A helical minibinder against an MPN domain-containing protein

A tryptophan on one of the target's helices marks this site, alongside a patch of leucines and a proline and a rim of charged side chains. The target is an MPN domain-containing protein from Chloroflexota, possibly a single domain of it, and the binder has 71 residues and two helices. All structures and reported effects on binding come from computation, not from experiment.

Target sequence: MVAEAFVVRIPRTMYSEMVAHVTAGYPNEACGLLASKDGRVVKNYPTPNAAEHPDDFSEISPQDLLRIANDIDTYDGEMFAYYHSHPRSEAYPSARDIEWARRNGLYYIIFSLQYHPEPPYARVFSIQADGSVSEGKLELTD

Starting binder: MVEKLKIILKHLERRFVFLESYIETLIERIENGGNKEKLIKKLKEIKEFAEELMEGMYEFFEDLKEEIKKR

The two are predicted to dock like this:
């Protein structure tokens, strides 16, 4: 059976913030996290990239993840999506991205800056525990 | 009340997944001979994350106890 593609809806102003954040990180990967409440994306948490080699990997530090989780708890929200950028490649998850994603259950939004200085483009994925990758559709709201 | 407990459990589960991932990454860096001072700093960060997660678990157990008592 063919399943329909899932849809992730992001407020346009929040998407603009994400684009600015990932563009500012070029030529390194940038990253952050989106939170939801009541089925809606409500907050963007841009973070520094704490990876040992930030030019080809992204990581939210344990301290920043703790701070974000605690802040989300203050409004009874949930972690929703991890986002990061690929400065030189397409917006598709690497094997390493898949390994992290398949365990945490977050949506993955990947920006590509391979055409920098043109604006980045983004794709969204759901990555299953077995490592299978499903692509969804990003819709901007407002 | 039970629905809120299930939500809290899901949040704790996700934090355990992140903790495991942080530890696995640190072990890989140790195997690859990374800088000792940077490794110890990362270990302290991961330990702090784990301590806060354990506090959340203790609070969750108290919530479970209170739910049992109400029944």

Substitutions are always in the binder. Each variant is built on and compared with the template, the best design so far.

The first variant combines V17L and E45N. Val17, in the first helix, packs against the target's Arg103 and Asn104, and Glu45, in the second, against its Pro62 and Gln63. Predicted binding is weaker. Asn45 keeps both partners and adds a backbone hydrogen bond to Gln63, but Leu17 touches only Arg103, and the binder's Glu24 loses its salt bridge to that arginine. Either substitution could be responsible.

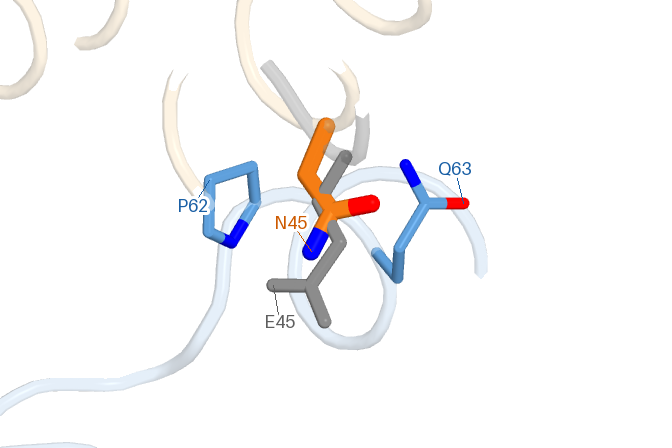
E45N beside the target's Pro62 and Gln63, with the old side chain gray, the new one orange and target residues blue. Here and below, any dashes link polar atoms that lie close in one sampled model; the text counts only contacts that most of the models share.

E24G and E45L replace the glutamate that pairs with the target's Arg103 and the one lying against its Pro62 and Gln63. The result is a predicted loss. Leu45 packs as the glutamate did, while Gly24 makes no steady contact. Glycine may loosen the helix, or removing two negative charges may matter.

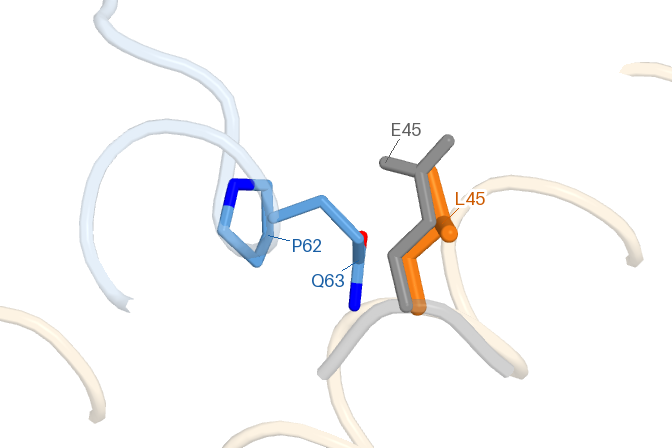
E45L with the target's Pro62 and Gln63.

K42R changes a second-helix lysine that forms a salt bridge with the target's Glu59. Predicted binding is stronger, and this becomes the template. Arg42 keeps the bridge, hydrogen-bonds to the backbone of the target's Ala50 and packs on Pro62. Its broad guanidinium group has more hydrogen-bond donors, which probably lets it engage two target loops at once.

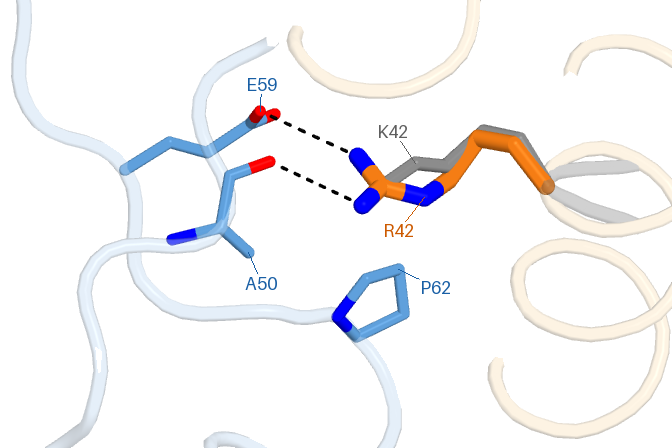
K42R with the target's Ala50, Glu59 and Pro62.

E45W and E48Y put aromatic rings where Glu45 rests on the target's Pro62 and Gln63 and Glu48 hydrogen-bonds to Gln63. A large predicted loss follows. Neither new residue can be placed with confidence, so contacts offer no explanation, though two bulky rings may crowd the start of this target helix.

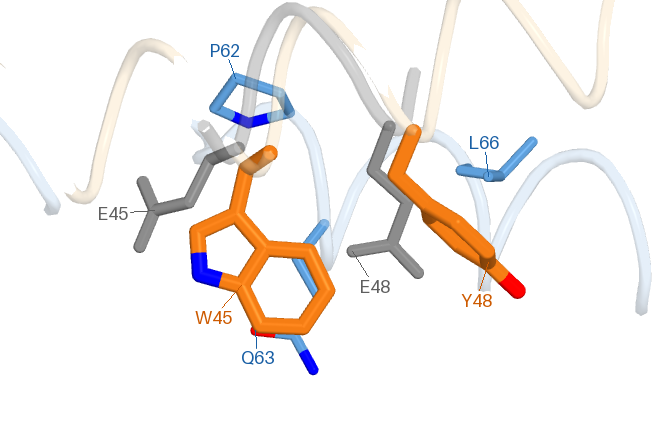
E45W and E48Y with the target's Pro62, Gln63 and Leu66.

Next come Y22L and F49R. Tyr22, in the first helix, packs on the target's Glu59, Ser61, Pro62 and Leu65 and hydrogen-bonds to the backbone of Ile60 and Ser61. Phe49, in the second, covers Pro62, Leu65 and Leu66. Predicted binding is far weaker, and the binder's placement becomes uncertain. Removing both rings and bringing a charge to this nonpolar patch plausibly undoes the center of the interface.

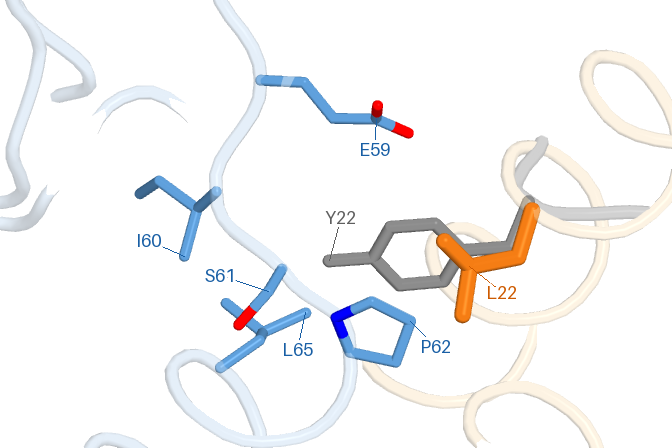
Y22L, laid onto the template's pose, with the target's Glu59, Ile60, Ser61, Pro62 and Leu65.

Y22M replaces the same tyrosine on the target's Glu59 to Leu65 stretch, and E24K reverses the charge paired with its Arg103. Together they give a predicted loss. Met22 packs only on Pro62 and Leu65, without the backbone hydrogen bonds, and the binder's Arg42 lets go of Ala50. Lys24 sits close to Arg103, where like charges should repel, so both substitutions may contribute.

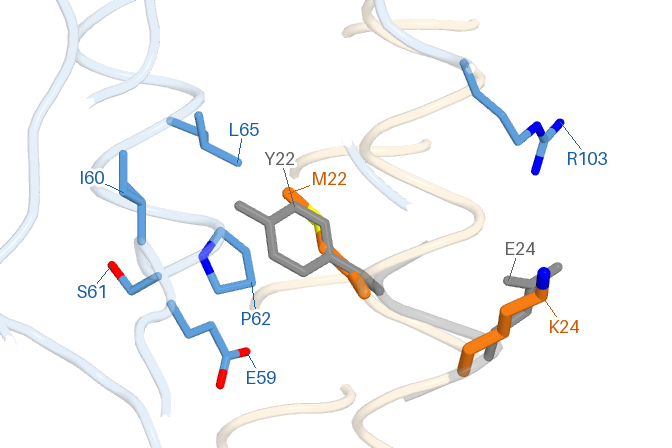
Y22M and E24K with the target's Glu59, Ile60, Ser61, Pro62, Leu65 and Arg103.

H11N and G34S alter a first-helix histidine packed on the target's Glu78 and a loop glycine that only grazes the target's Glu52. The pair brings a predicted gain and is carried forward. Asn11 hydrogen-bonds to the backbone of Gly77, and Ser34 to that same Glu52. The binder's Phe18 also gains packing on Asn104 and Leu106, and its Arg29 a salt bridge to Glu59. Small hydrogen-bond donors seem to suit these acidic edges, though their separate shares are unknown.

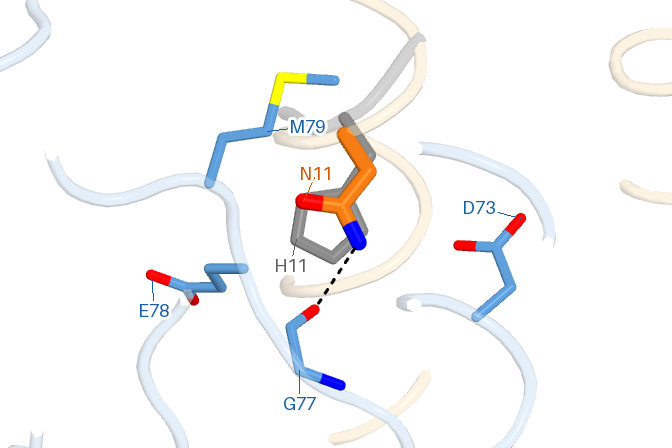
H11N with the target's Asp73, Gly77, Glu78 and Met79.

Y22K, on its own, puts lysine in place of the ring that lies on the target's Pro62 and Leu65 and bonds to the nearby backbone. The predicted loss is large. No reliable binding arrangement emerges. Although the target's Glu59 is close, a flexible, charged chain probably cannot replace the tyrosine's packing and hydrogen bonds.

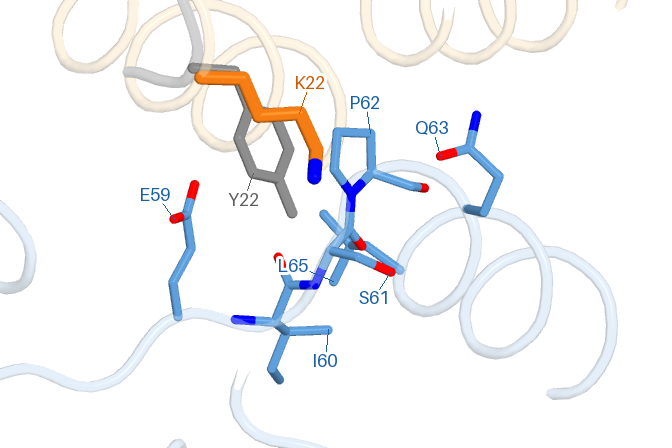
Y22K, laid onto the template's pose, with the target's Glu59, Ile60, Ser61, Pro62, Gln63 and Leu65.

T25G removes a first-helix side chain in light contact with the target's Glu59 and Trp100. Predicted binding is essentially unchanged, and the template stays. Gly25 has no steady partner, and the binder's Phe18 trades Asn104 and Leu106 for Met79. The threonine appears to contribute little here.

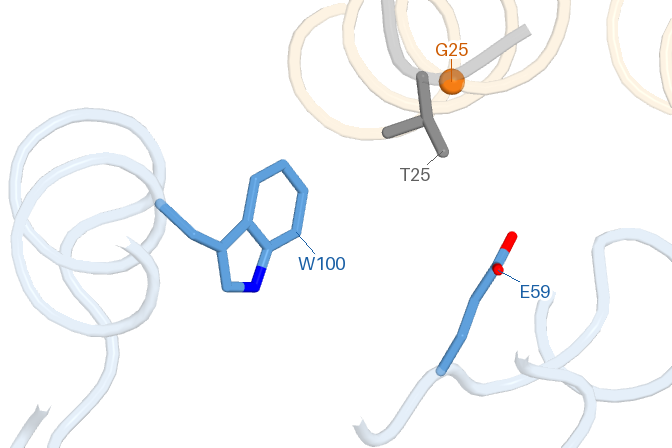
T25G with the target's Glu59 and Trp100.

R42A and E52L replace the arginine spanning the target's Ala50, Glu59 and Pro62 and the binder's own Glu52, which packs on the target's Leu66. Predicted binding weakens. Leu52 still meets Leu66, but Ala42 reaches nothing, and the binder loses the contacts from Arg29 to Glu59 and from Phe18 to Asn104. Given the earlier gain from K42R alone, the missing arginine is the likelier cause.

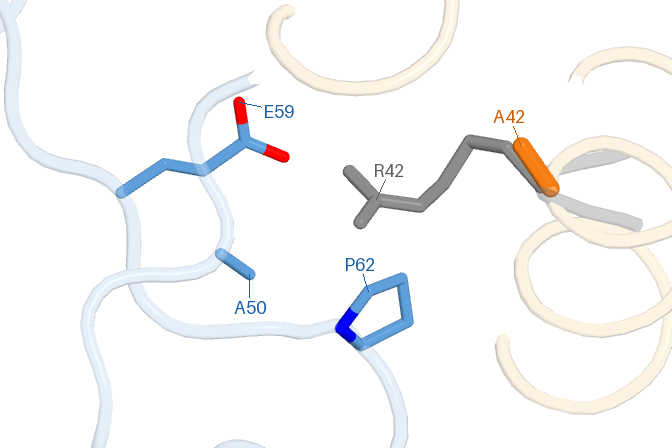
R42A with the target's Ala50, Glu59 and Pro62.

L12I changes a first-helix leucine with no steady target contact. There is no appreciable predicted change, so it is not kept. Ile12 also stays clear of the target, which probably explains the tolerance.

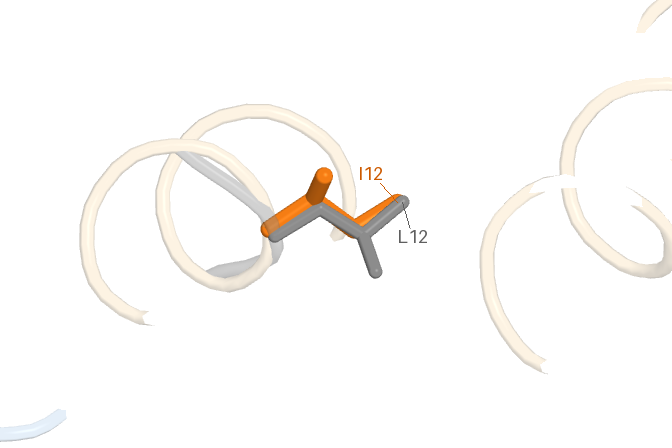
L12I, with no target residue close enough to draw.

V17T and E24L again alter the valine on the target's Arg103 and Asn104 and the glutamate paired with Arg103. Predicted binding strengthens, giving a new template. Thr17 packs on Arg103 and Leu24 just brushes it, while the binder's Ser21 gains a hydrogen bond to it. The salt bridge is evidently dispensable. Perhaps Arg103 is freed to turn toward Ser21, and leucine supports the helix without lysine's repulsion, but neither substitution is tested alone.

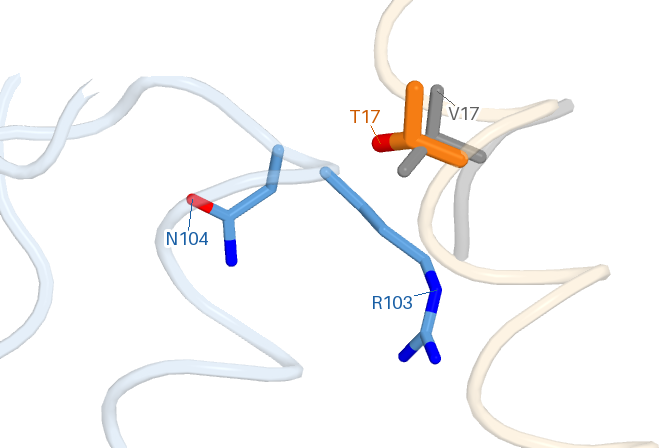
V17T with the target's Arg103 and Asn104.

E48D and E52P fall in the second helix, where Glu48 hydrogen-bonds to the target's Gln63 and the binder's Glu52 rests on Leu66. This variant shows a predicted loss. The shorter Asp48 misses Gln63 and only skims Leu66, and the bond from Ser21 to Arg103 disappears. The new proline still packs on Leu66 but lacks a backbone NH, so it may distort the helix.

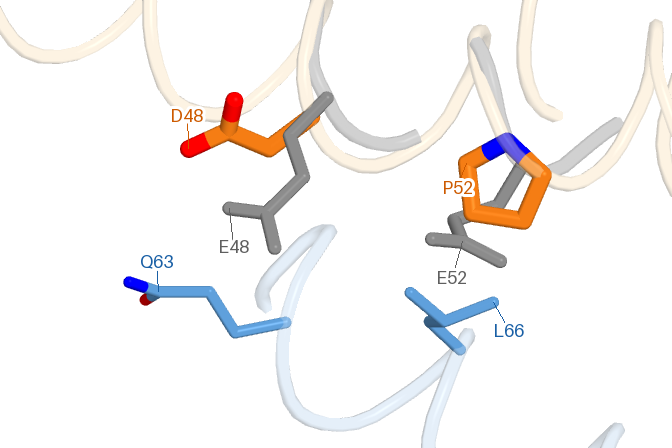
E52P and E48D with the target's Gln63 and Leu66.

Y22F removes only the hydroxyl of Tyr22, which in this template also packs on the target's Ile60 and Trp100 and still bonds to the Ile60 and Ser61 backbone. Predicted binding is weaker. Phe22 keeps Ser61, Pro62 and Leu65 but loses the hydrogen bonds and other packing. The binder's Arg29 gains a bond to the Ala50 backbone, while its Phe18 leaves Asn104 and its Glu20 and Ser21 leave Arg103. The hydroxyl likely fixes the ring in place, consistent with every other replacement tried here.

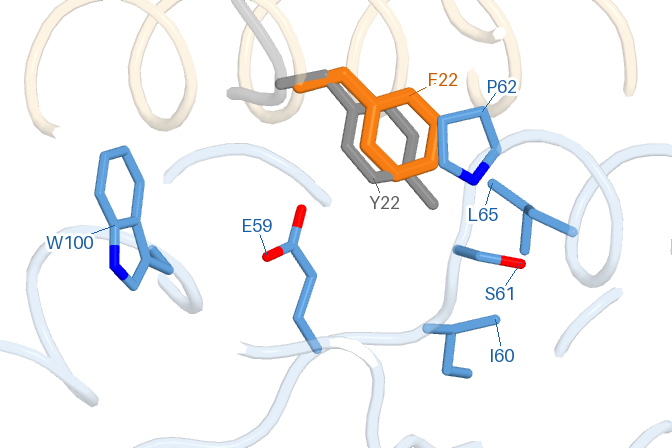
Y22F with the target's Glu59, Ile60, Ser61, Pro62, Leu65 and Trp100.

F18L and F49L exchange two rings for leucines. Phe18 packs on the target's Leu65, Trp100, Asn104 and Leu106, and Phe49 on its Pro62, Leu65 and Leu66. A predicted loss results. Leu18 no longer reaches Trp100 or Leu106, and Leu49 misses Leu65. The binder also loses Arg15's bond to Asn70 and the contacts of Glu20 and Ser21 with Arg103. Leucines are probably too small to cover this surface.

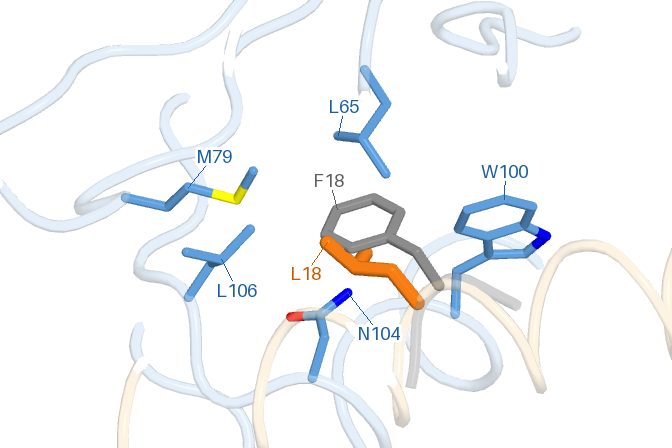
F18L with the target's Leu65, Met79, Trp100, Asn104 and Leu106.

K4R and I7L lie near the start of the first helix, where Lys4 forms a salt bridge with the target's Asp76 and Ile7 grazes Asp76, Gly77 and Glu78. The outcome is a predicted gain, and both are kept. Arg4 preserves the bridge, Leu7 packs on Asp76 and Glu78, and the binder's Arg15 moves its hydrogen bond from Asn70 to the Ala69 backbone. Leucine's branch, farther from the backbone, may fit better, although the arginine could also help.

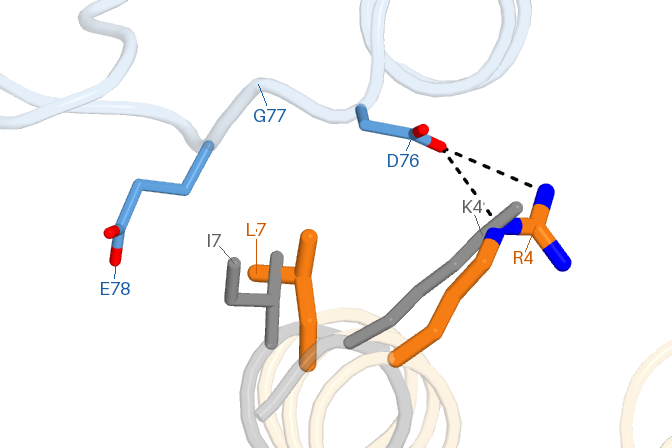
I7L and K4R with the target's Asp76, Gly77 and Glu78.

This last variant is the best overall, carrying K4R, I7L, H11N, V17T, E24L, G34S and K42R. Its interface is modelled with confidence, and its predicted binding is far stronger than that of the start.

Final binder: MVERLKLILKNLERRFTFLESYILTLIERIENGSNKEKLIKRLKEIKEFAEELMEGMYEFFEDLKEEIKKR

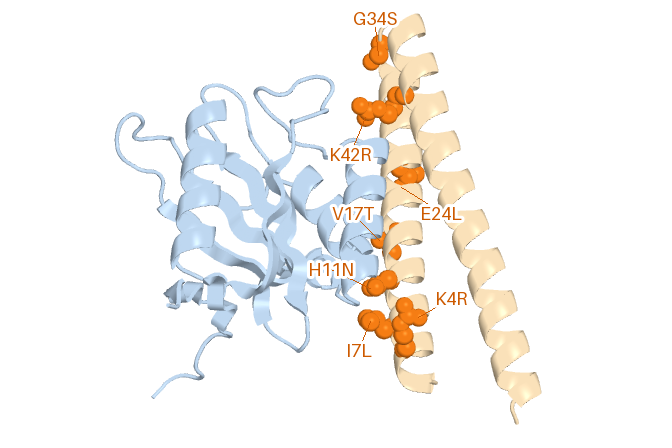
The final complex, with the target pale blue, the binder pale orange and side chains that differ from the start as orange spheres.

The predictions favor an aromatic center on the binder: Tyr22, with its hydroxyl, against the backbone of the target's Ile60 and Ser61, and Phe18 and Phe49 over the surface formed by Pro62, Leu65, Leu66, Trp100 and Leu106. Around it, they favor Arg42 toward the target's Glu59 and Ala50 and, as pairs, Asn11 and Ser34 as small hydrogen-bond donors, Arg4 and Leu7 at the Asp76 edge, and uncharged Thr17 and Leu24 beside Arg103. Binder positions 12 and 25 tolerate the changes tried. The predictions argue against replacing Tyr22 and, on the less certain evidence of paired substitutions, against shrinking or charging the other central rings, placing bulky rings at binder positions 45 and 48, putting lysine next to the target's Arg103, or introducing proline into the second helix.